Researcher: The target is the plasmid stabilization system protein from Terriglobus roseus.

Target sequence: MAFPIELTRRAERDLAHIAKFVEVQLHQAASDWFVGLTDTILSLRHLPKRGSLVAGKSGRRQLFYGSKPHVYKVIYVVNDTAGKVTILQVRHGARRPIR

Starting nanobody, numbered sequentially: QVQLVESGGGLVQAGGSLRLSCAASGFTSSVWRMEWYRQAPGKEREGVATILSIGHGTRYADSVKGRFTISRDNAKNTVYLQMNSLKPEDTAVYYCNVIDYSGGSGFLDYWGQGTQVTVSA

A model of the two together, with the target as the first chain:
């Protein structure tokens, strides 16, 4: 069963800012990369609880998209009662430690 | 209710061009995604091109890069697929799909009925 996805106004602004940023940084690659970010968001229609819980933020979950140095976090909540996923923000993620 | 109306299909000689349109109505989202898919006889449906309502986000299948161009007219909620240098292997039913990110309940995937494109050798 697919969950409807909704974006907060903050998440919409985040996406608009990211779209501008990647057009400057990635040039011709920006279009495909940004579509891929929205693929990550869309993937939450199915199995939305697979994202890891955000420490210290009850109920908030995250998924990552991209690769260094452009890794982004999609931060969201799953409302089981309403049967929907709400995207709260999309922001630049911390770099993963090099092993 | 979201409705999708596809147009622009037809018969064309190899090397020719066609312009497909997909007009969407019934949604008020500022963040949406439209895609063209195609299905040739005996083949799986495949993605052809993607466009987002924001930024310049587009994606193309490798088989159509450089020949097809997706574009949008947000005022008309219409997406176009300009198909140039057509080849017989482009022969398929072309489908429009819309995904509304900002909506409430019941909006997930919407599909058109499809439009036939036939490219003769």
């Amino acid at each position: 069963m697919a969950f409807p996805i909704e974006l907060t106004r903050r998440a919409e602004r985040d996406l608009a800012h990211i779209a501008k940023f990647v057009e400057v940084q990635l040039h011709q690659a920006a279009s495909d990369w940004f579509v891929g970010l929205t693929d990550t968001i869309l993937s939450l229609r199915h199995l939305p609880k697979r994202g890891s819980l955000v420490a210290g933020k009850s109920g908030r979950r995250q998924l990552f998209y991209g690769s260094k140095p452009h890794v982004y976090k999609v931060i969201y909540v799953v409302n089981d009662t309403a049967g929907k996923v709400t995207i709260l923000q999309v922001r630049h993620g911390a770099r993963r430690p090099i092993r | 209710q979201v409705q999708l109306v596809e147009s622009g299909g037809g018969l064309v000689q190899a090397g020719g061009s066609l312009r497909l349109s997909c007009a969407a109505s019934g949604f008020t989202s500022s963040v949406w995604r439209m895609e063209w898919y195609r299905q040739a006889p005996g083949k799986e449906r495949e993605g052809v091109a993607t466009i987002l309502s924001i930024g310049h986000g587009t994606r193309y299948a490798d088989s159509v890069k450089g020949r097809f161009t997706i574009s949008r007219d947000n005022a008309k909620n219409t997406v176009y697929l300009q198909m140039n240098s057509l080849k017989p292997e482009d022969t398929a039913v072309y489908y429009c799909n819309v995904i509304d990110y900002s909506g409430g309940s019941g909006f997930l995937d919407y599909w058109g009925q499809g439009t036939q494109v036939t490219v003769s050798a």

Modeller: All structures and effects on binding here are computed estimates, untested by experiment.

Researcher: Binder Thr50 in CDR2 grazes target Val35. Tyr101 in CDR3 packs against target Leu7, Ile41 and Leu42 and hydrogen-bonds to Thr38's backbone. How is Thr50Arg + Tyr101Arg classified?

Modeller: Affinity-reducing, by prediction. No reliable pose emerges. Charged side chains probably suit these hydrophobic surfaces poorly, though either mutation could be responsible.

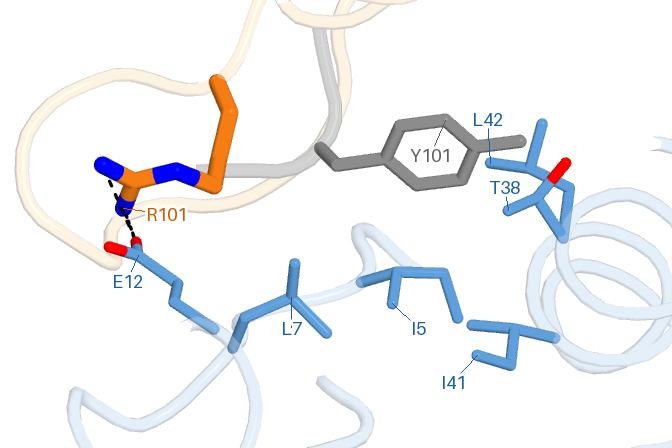
Tyr101Arg near target Leu7, Thr38, Ile41 and Leu42, with the old side chain gray, the new orange and target residues blue. Dashes in these pictures mark polar contacts in a single prediction; the text follows the consensus of the predictions, so the two can differ.

Researcher: Gly55 in CDR2 brushes target Ala19 and Glu23, while Phe107 in CDR3 packs on target Pro4 and Ile5. True or false: Gly55Arg + Phe107Leu changes binding very little.

Modeller: False; predicted binding improves, and both mutations carry forward. Arg55 packs on target Glu23 and forms a backbone hydrogen bond with it, while Leu107 only skims Ile5. The pose shifts, bringing binder Val31 onto target Leu15 and Phe34. That hydrophobic packing may help, but neither mutation can be credited alone.

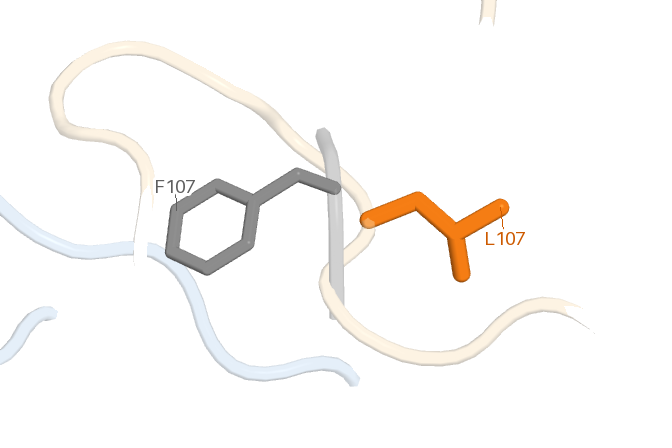
Phe107Leu, with the old binder overlaid on the new pose.

Researcher: Val31 in CDR1 now rests on target Leu15, Ala16 and Phe34. Which way does Val31Arg move binding?

Modeller: Sharply downward, in the model. Of those contacts, arginine keeps only Ala16, and binder Arg55 loses target Glu23. A long, charged side chain probably fits this nonpolar patch badly.

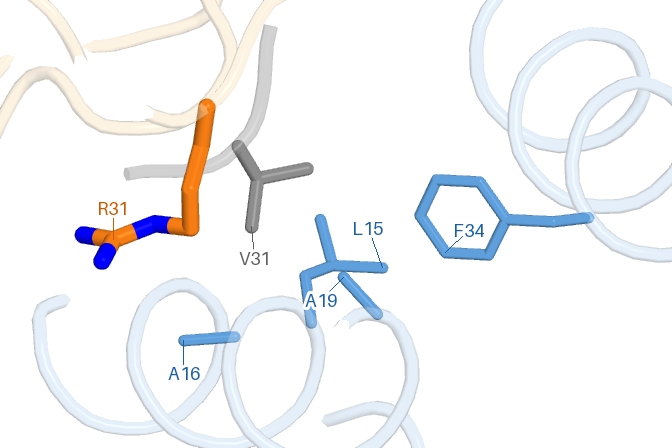
Val31Arg beside target Leu15, Ala16, Ala19 and Phe34.

Researcher: Ser29 in CDR1 lightly touches target Glu12. How would you class Ser29Tyr?

Modeller: As reducing predicted affinity. Tyrosine finds no stable partner, and binder Gly103 and Gly104 lose backbone hydrogen bonds to target Glu12 and Leu7. The ring may disturb the neighboring loops.

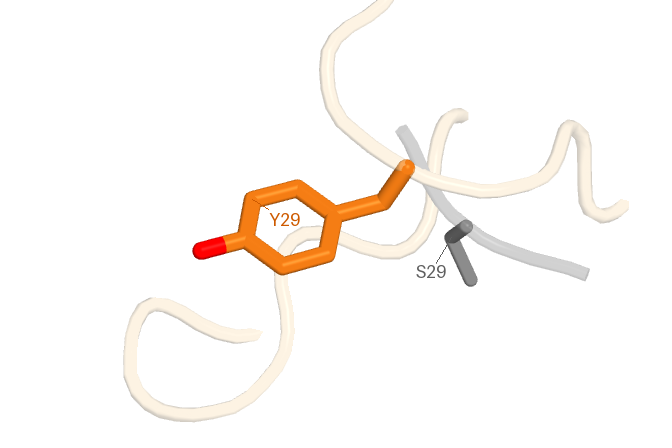
Ser29Tyr, with the old binder overlaid on the new pose.

Researcher: Asp109 in CDR3 packs against target Arg45 and forms a salt bridge with it. Is it true that Asp109Ala makes little difference?

Modeller: No; modelled binding deteriorates. Alanine scarcely reaches target Arg45 and cannot pair with its charge, which likely explains the loss.

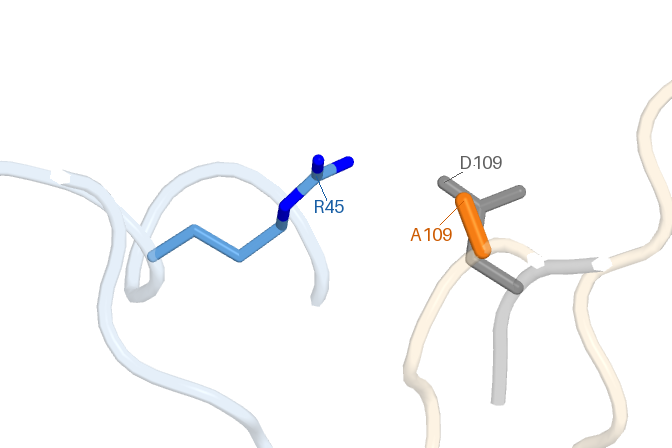
Asp109Ala beside target Arg45.

Researcher: Gly106 in CDR3 grazes target Ile5 and Glu6, and Asp109 pairs with Arg45. What direction does Gly106Leu + Asp109Glu take?

Modeller: Strongly upward in predicted binding, making this the best design so far. Leu106 packs on Glu6 in the target's strand, Glu109 keeps the salt bridge, and binder Thr50 settles onto target Val35. Leucine plausibly covers surface that glycine leaves bare, though this candidate cannot separate the mutations.

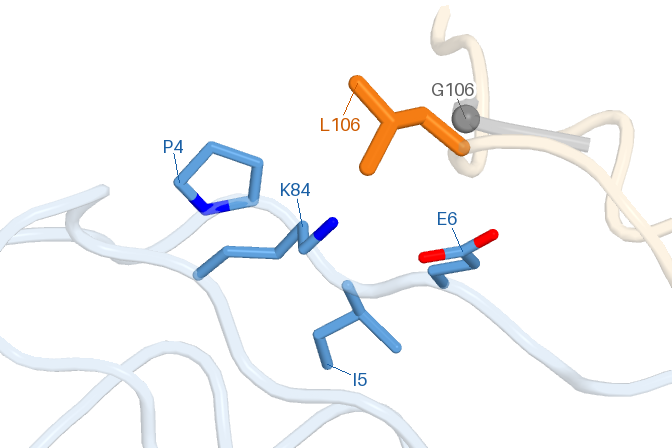
Gly106Leu near target Pro4, Ile5, Glu6 and Lys84.

Researcher: How is Leu106Gly classified, removing the side chain that lies on target Glu6 while keeping Glu109?

Modeller: Strongly affinity-reducing, by prediction. Glycine only brushes the strand, and binder Arg59 loses its salt bridge to target Asp39. This isolates Leu106 as important, probably because its packing steadies the interface.

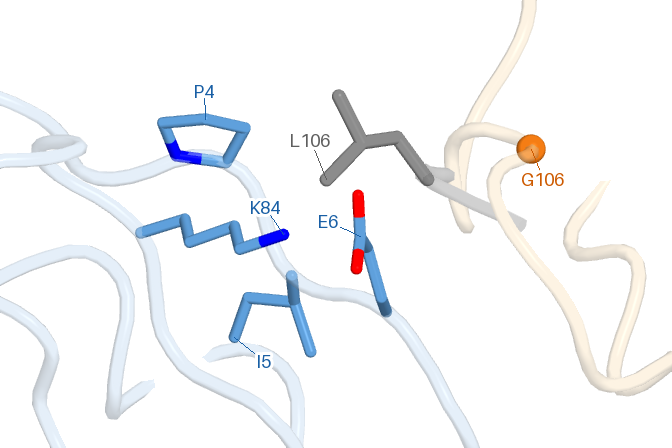
Leu106Gly near target Pro4, Ile5, Glu6 and Lys84.

Researcher: Thr50 packs on target Val35, and Ile99 in CDR3 on target Leu42. True or false: Thr50Tyr + Ile99Tyr leaves binding much the same.

Modeller: False; computed binding deteriorates greatly, so both stay as they were. Tyr99 still meets target Leu42, but Tyr50 hardly touches Val35, and binder Gly104 loses its backbone bond to target Leu7. One or both rings may be too bulky.

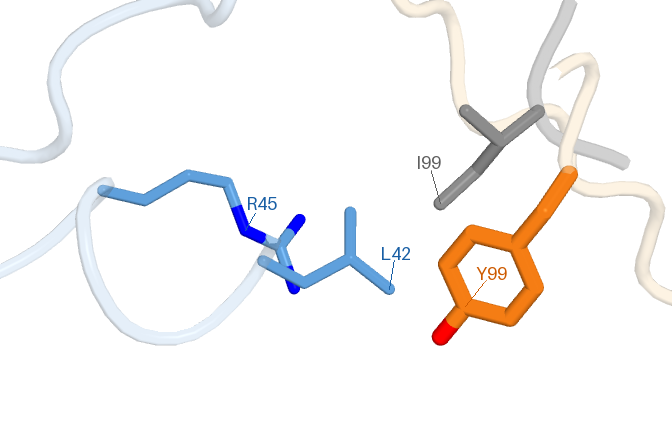
Ile99Tyr near target Leu42 and Arg45.

Researcher: In the best design so far, Val31 lies against target Glu12. Which direction for Val31His?

Modeller: Steeply downward, the model predicts. Histidine packs on target Ala16 instead, and binder Tyr101 loses target Leu7. Together with the arginine result, this suggests the site prefers something compact and nonpolar.

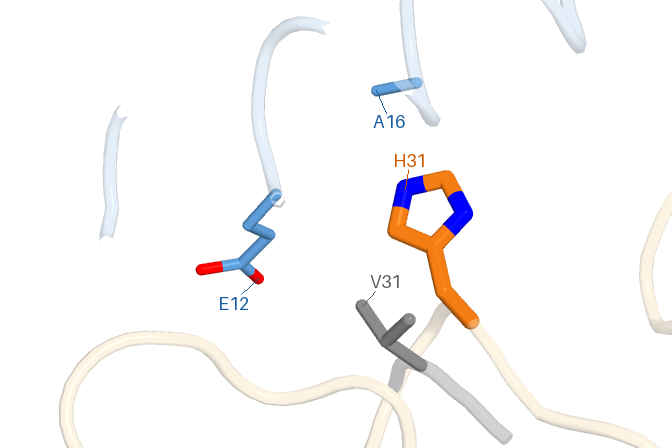
Val31His beside target Glu12 and Ala16.

Researcher: Gly103 in CDR3 makes a backbone hydrogen bond with target Glu12, and Leu106 rests on target Glu6. Where does Gly103Leu + Leu106Phe fall?

Modeller: Strongly affinity-reducing in the prediction, with no dependable pose to inspect. Glycine permits backbone angles that other residues resist, so the loop may be strained, but the phenylalanine could equally be responsible.

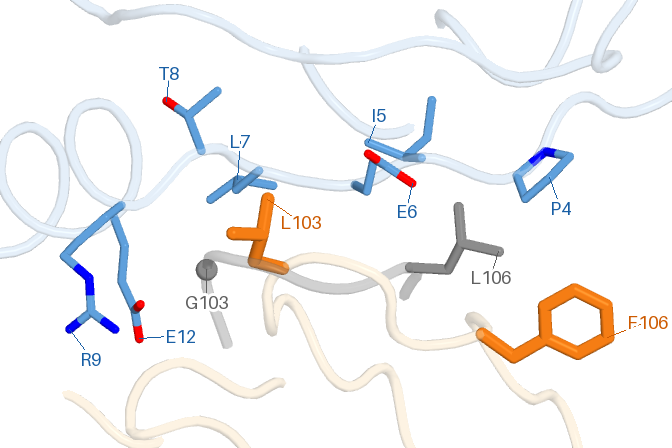
Gly103Leu + Leu106Phe along target Pro4 through Arg9, and Glu12.

Researcher: Starting from those same contacts with target Glu12 and Glu6, is Gly103Arg + Leu106Phe close to neutral?

Modeller: No; predicted binding deteriorates greatly. Arg103 keeps the backbone bond and packs on target Thr8 and Arg9, while Phe106 moves to Pro4. Binder Arg59 loses its salt bridge to target Asp39. Placing arginine beside arginine may cost something, as may leaving Glu6.

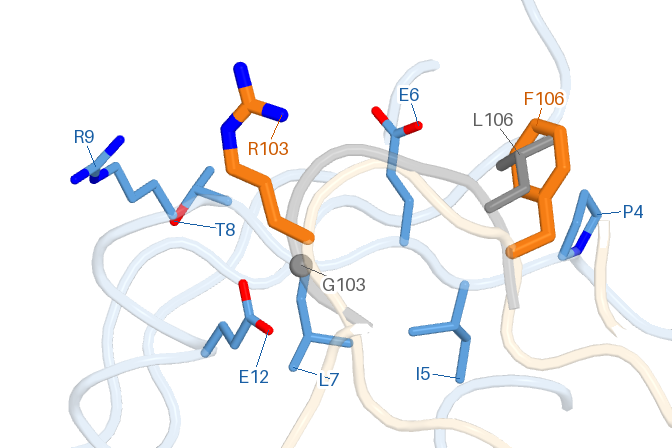
Gly103Arg + Leu106Phe along target Pro4 through Arg9, and Glu12.

Researcher: In CDR3, Gly104 bonds backbone to backbone with target Leu7, and Ser105 skims target Glu6 and Leu7. Which way does Gly104Leu + Ser105His go?

Modeller: Far downward in modelled binding. Leu104 packs on target Arg9 without the backbone bond, and His105 only grazes Glu6. The added bulk may pull the loop away from the strand.

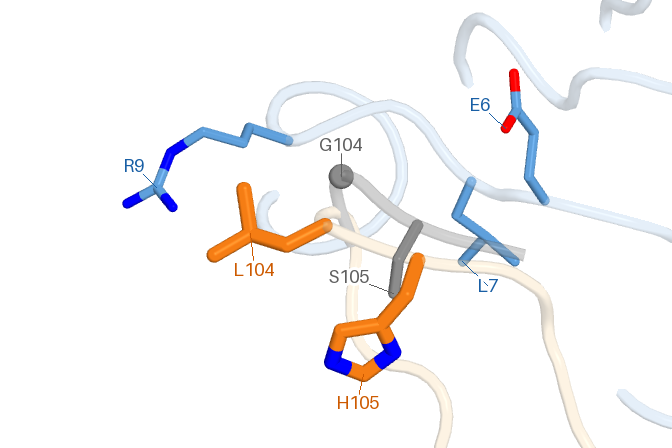
Gly104Leu + Ser105His near target Glu6, Leu7 and Arg9.

Researcher: Ile54 in CDR2 packs on target Phe34, and Gly103's backbone bonds to target Glu12. How do you classify Ile54Ala + Gly103Ala?

Modeller: As greatly reducing predicted affinity, with no trustworthy pose. Lost hydrophobic packing or a less flexible CDR3 could each explain it.

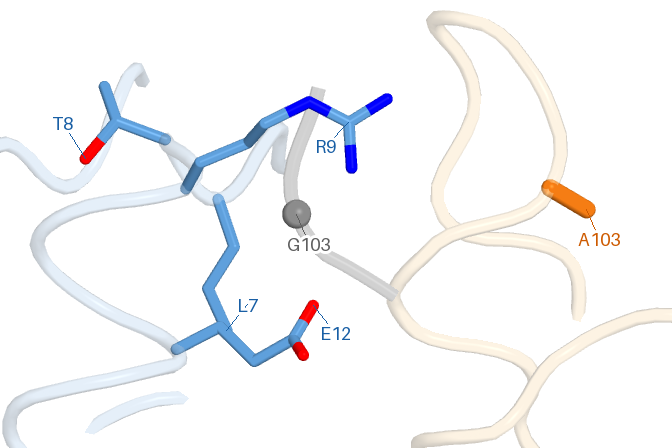
Gly103Ala overlaid on the earlier design's pose, near target Leu7, Thr8, Arg9 and Glu12.

Researcher: Leu107 now packs on target Ile5 and Leu7 and bonds backbone to backbone with Ile5. True or false: Leu107Met has little effect.

Modeller: False; computed binding improves, giving a new best design so far. Methionine keeps the same contacts, so they don't explain the gain, though its flexible chain may fit more comfortably. Elsewhere, binder Tyr101 gains a hydrogen bond to target Thr38's backbone, and binder Arg55 packs on target Gln25 while approaching the like-charged Lys20.

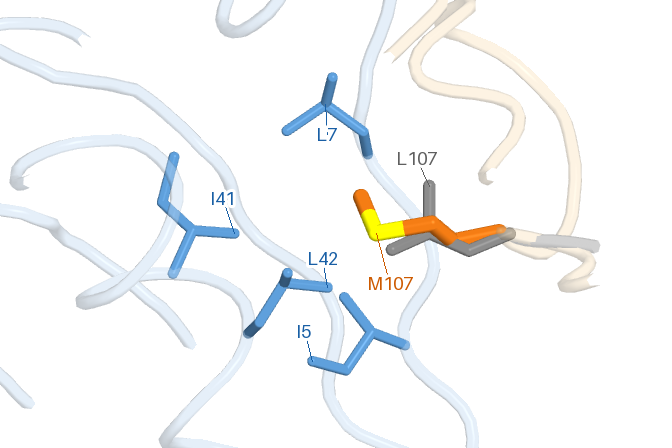
Leu107Met among target Ile5, Leu7, Ile41 and Leu42.

Researcher: Ser102 in CDR3 brushes target Leu7 and Glu12, while Leu106 packs on target Glu6. What direction for Ser102Gly + Leu106Trp?

Modeller: Sharply downward, by prediction. Gly102 has no lasting contact, Trp106 lies on target Pro4 and Lys84 instead of Glu6, and binder Arg55 loses target Val24 and Gln25. The ring may be too large for leucine's place, though losing the serine could also matter.

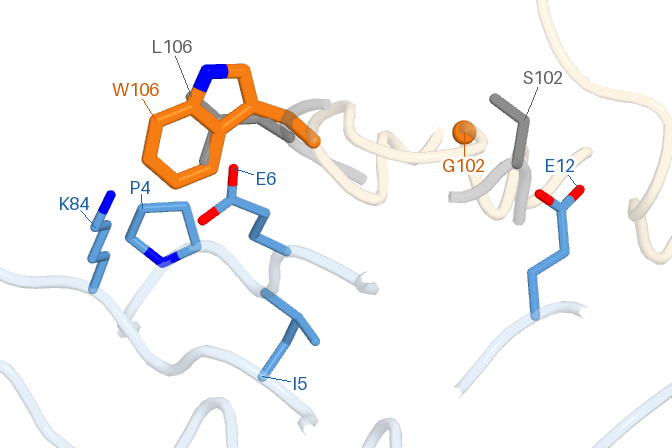
Ser102Gly + Leu106Trp near target Pro4, Ile5, Glu6, Glu12 and Lys84.

Researcher: With Ser102 again grazing target Leu7 and Glu12, and Leu106 on Glu6, how is Ser102Arg + Leu106Phe classified?

Modeller: Strongly affinity-reducing in the model. Arg102 forms no salt bridge with target Glu12, while Phe106 packs on Pro4, Glu6 and Lys84. Binder Thr50 loses target Val35, so the broader local contact may come at the expense of fit elsewhere.

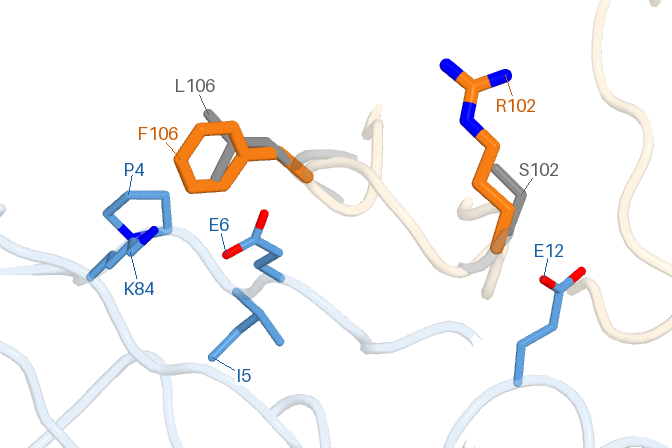
Ser102Arg + Leu106Phe near target Pro4, Ile5, Glu6, Glu12 and Lys84.

Researcher: Take Gly103, bonded to target Glu12, and Leu106, on target Glu6. Does Gly103Asn + Leu106Phe leave binding about the same?

Modeller: No; predicted binding deteriorates greatly. Asn103 loses the backbone bond, and Phe106 merely skims target Ile5. Binder Arg55 trades target Val24 and Gln25 for a salt bridge with Glu23. CDR3 probably sits less well, through either mutation or both.

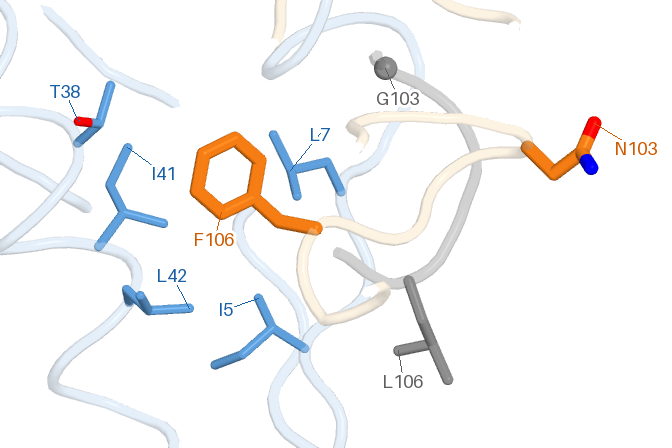
Gly103Asn + Leu106Phe, with the old binder overlaid on the new pose, near target Ile5, Leu7, Thr38, Ile41 and Leu42.

Researcher: Ile54 rests against target Phe34. Which way does Ile54Pro move binding?

Modeller: Downward, in the prediction. Proline makes no consistent contact, and neighboring Arg55 loses target Val24 and Gln25. Its short, rigid ring likely gives up packing and reshapes CDR2.

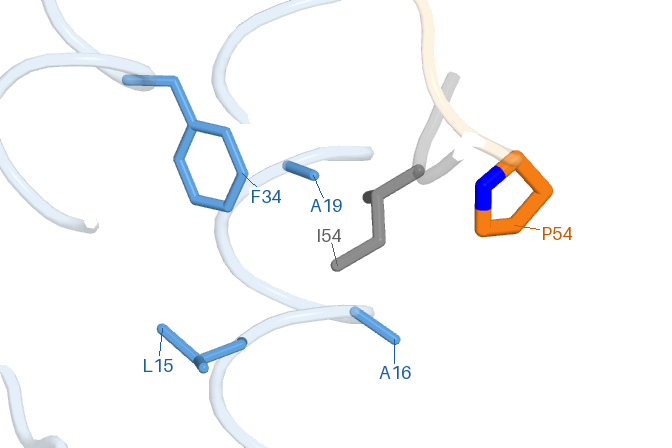
Ile54Pro near target Leu15, Ala16, Ala19 and Phe34.

Researcher: Which design is best overall?

Modeller: The one carrying Gly55Arg + Gly106Leu + Leu107Met + Asp109Glu. Its predicted binding is far better than the starting design's, with a confidently modelled interface.

Final sequence: QVQLVESGGGLVQAGGSLRLSCAASGFTSSVWRMEWYRQAPGKEREGVATILSIRHGTRYADSVKGRFTISRDNAKNTVYLQMNSLKPEDTAVYYCNVIDYSGGSLMLEYWGQGTQVTVSA

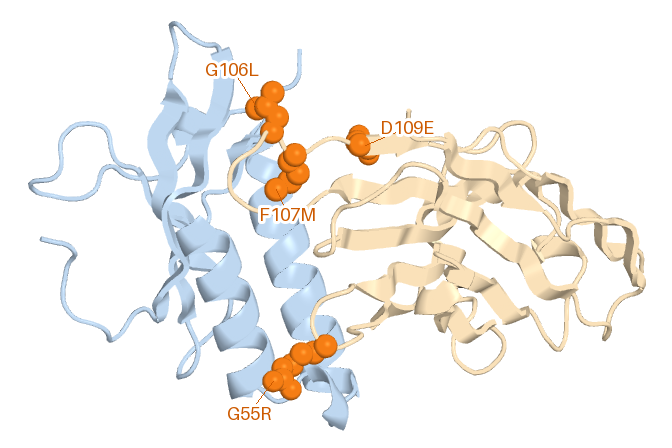
The final complex, with the target pale blue, the binder pale orange and side chains that differ from the start as orange spheres.

Researcher: What does this target want from a binder?

Modeller: The predictions favor a CDR3 lying along the target's Ile5 to Leu7 strand, with backbone bonds from binder Gly104 and Met107, leucine at 106 against target Glu6, and a flexible hydrophobic side chain at 107. Binder Gly103 adds a backbone bond to target Glu12, and an acidic residue at 109 pairs with target Arg45.

On the helices, they favor keeping binder Thr50, Leu52, Ile54, Ile99 and Tyr101 over hydrophobic target Phe34, Val35 and Leu42, with a compact valine at 31. Binder Arg33 and Arg59 pair with target Asp39, and Arg55 reaches target Gln25, though none is tested alone.

They disfavor large polar residues at 31, tyrosine at 29, proline at 54, and removing the leucine at 106 or the charge at 109. Aromatic rings at 106, larger residues at 50, and replacements for Gly103 or Gly104 also fare poorly, but they appear only in paired mutations, so those warnings are less certain.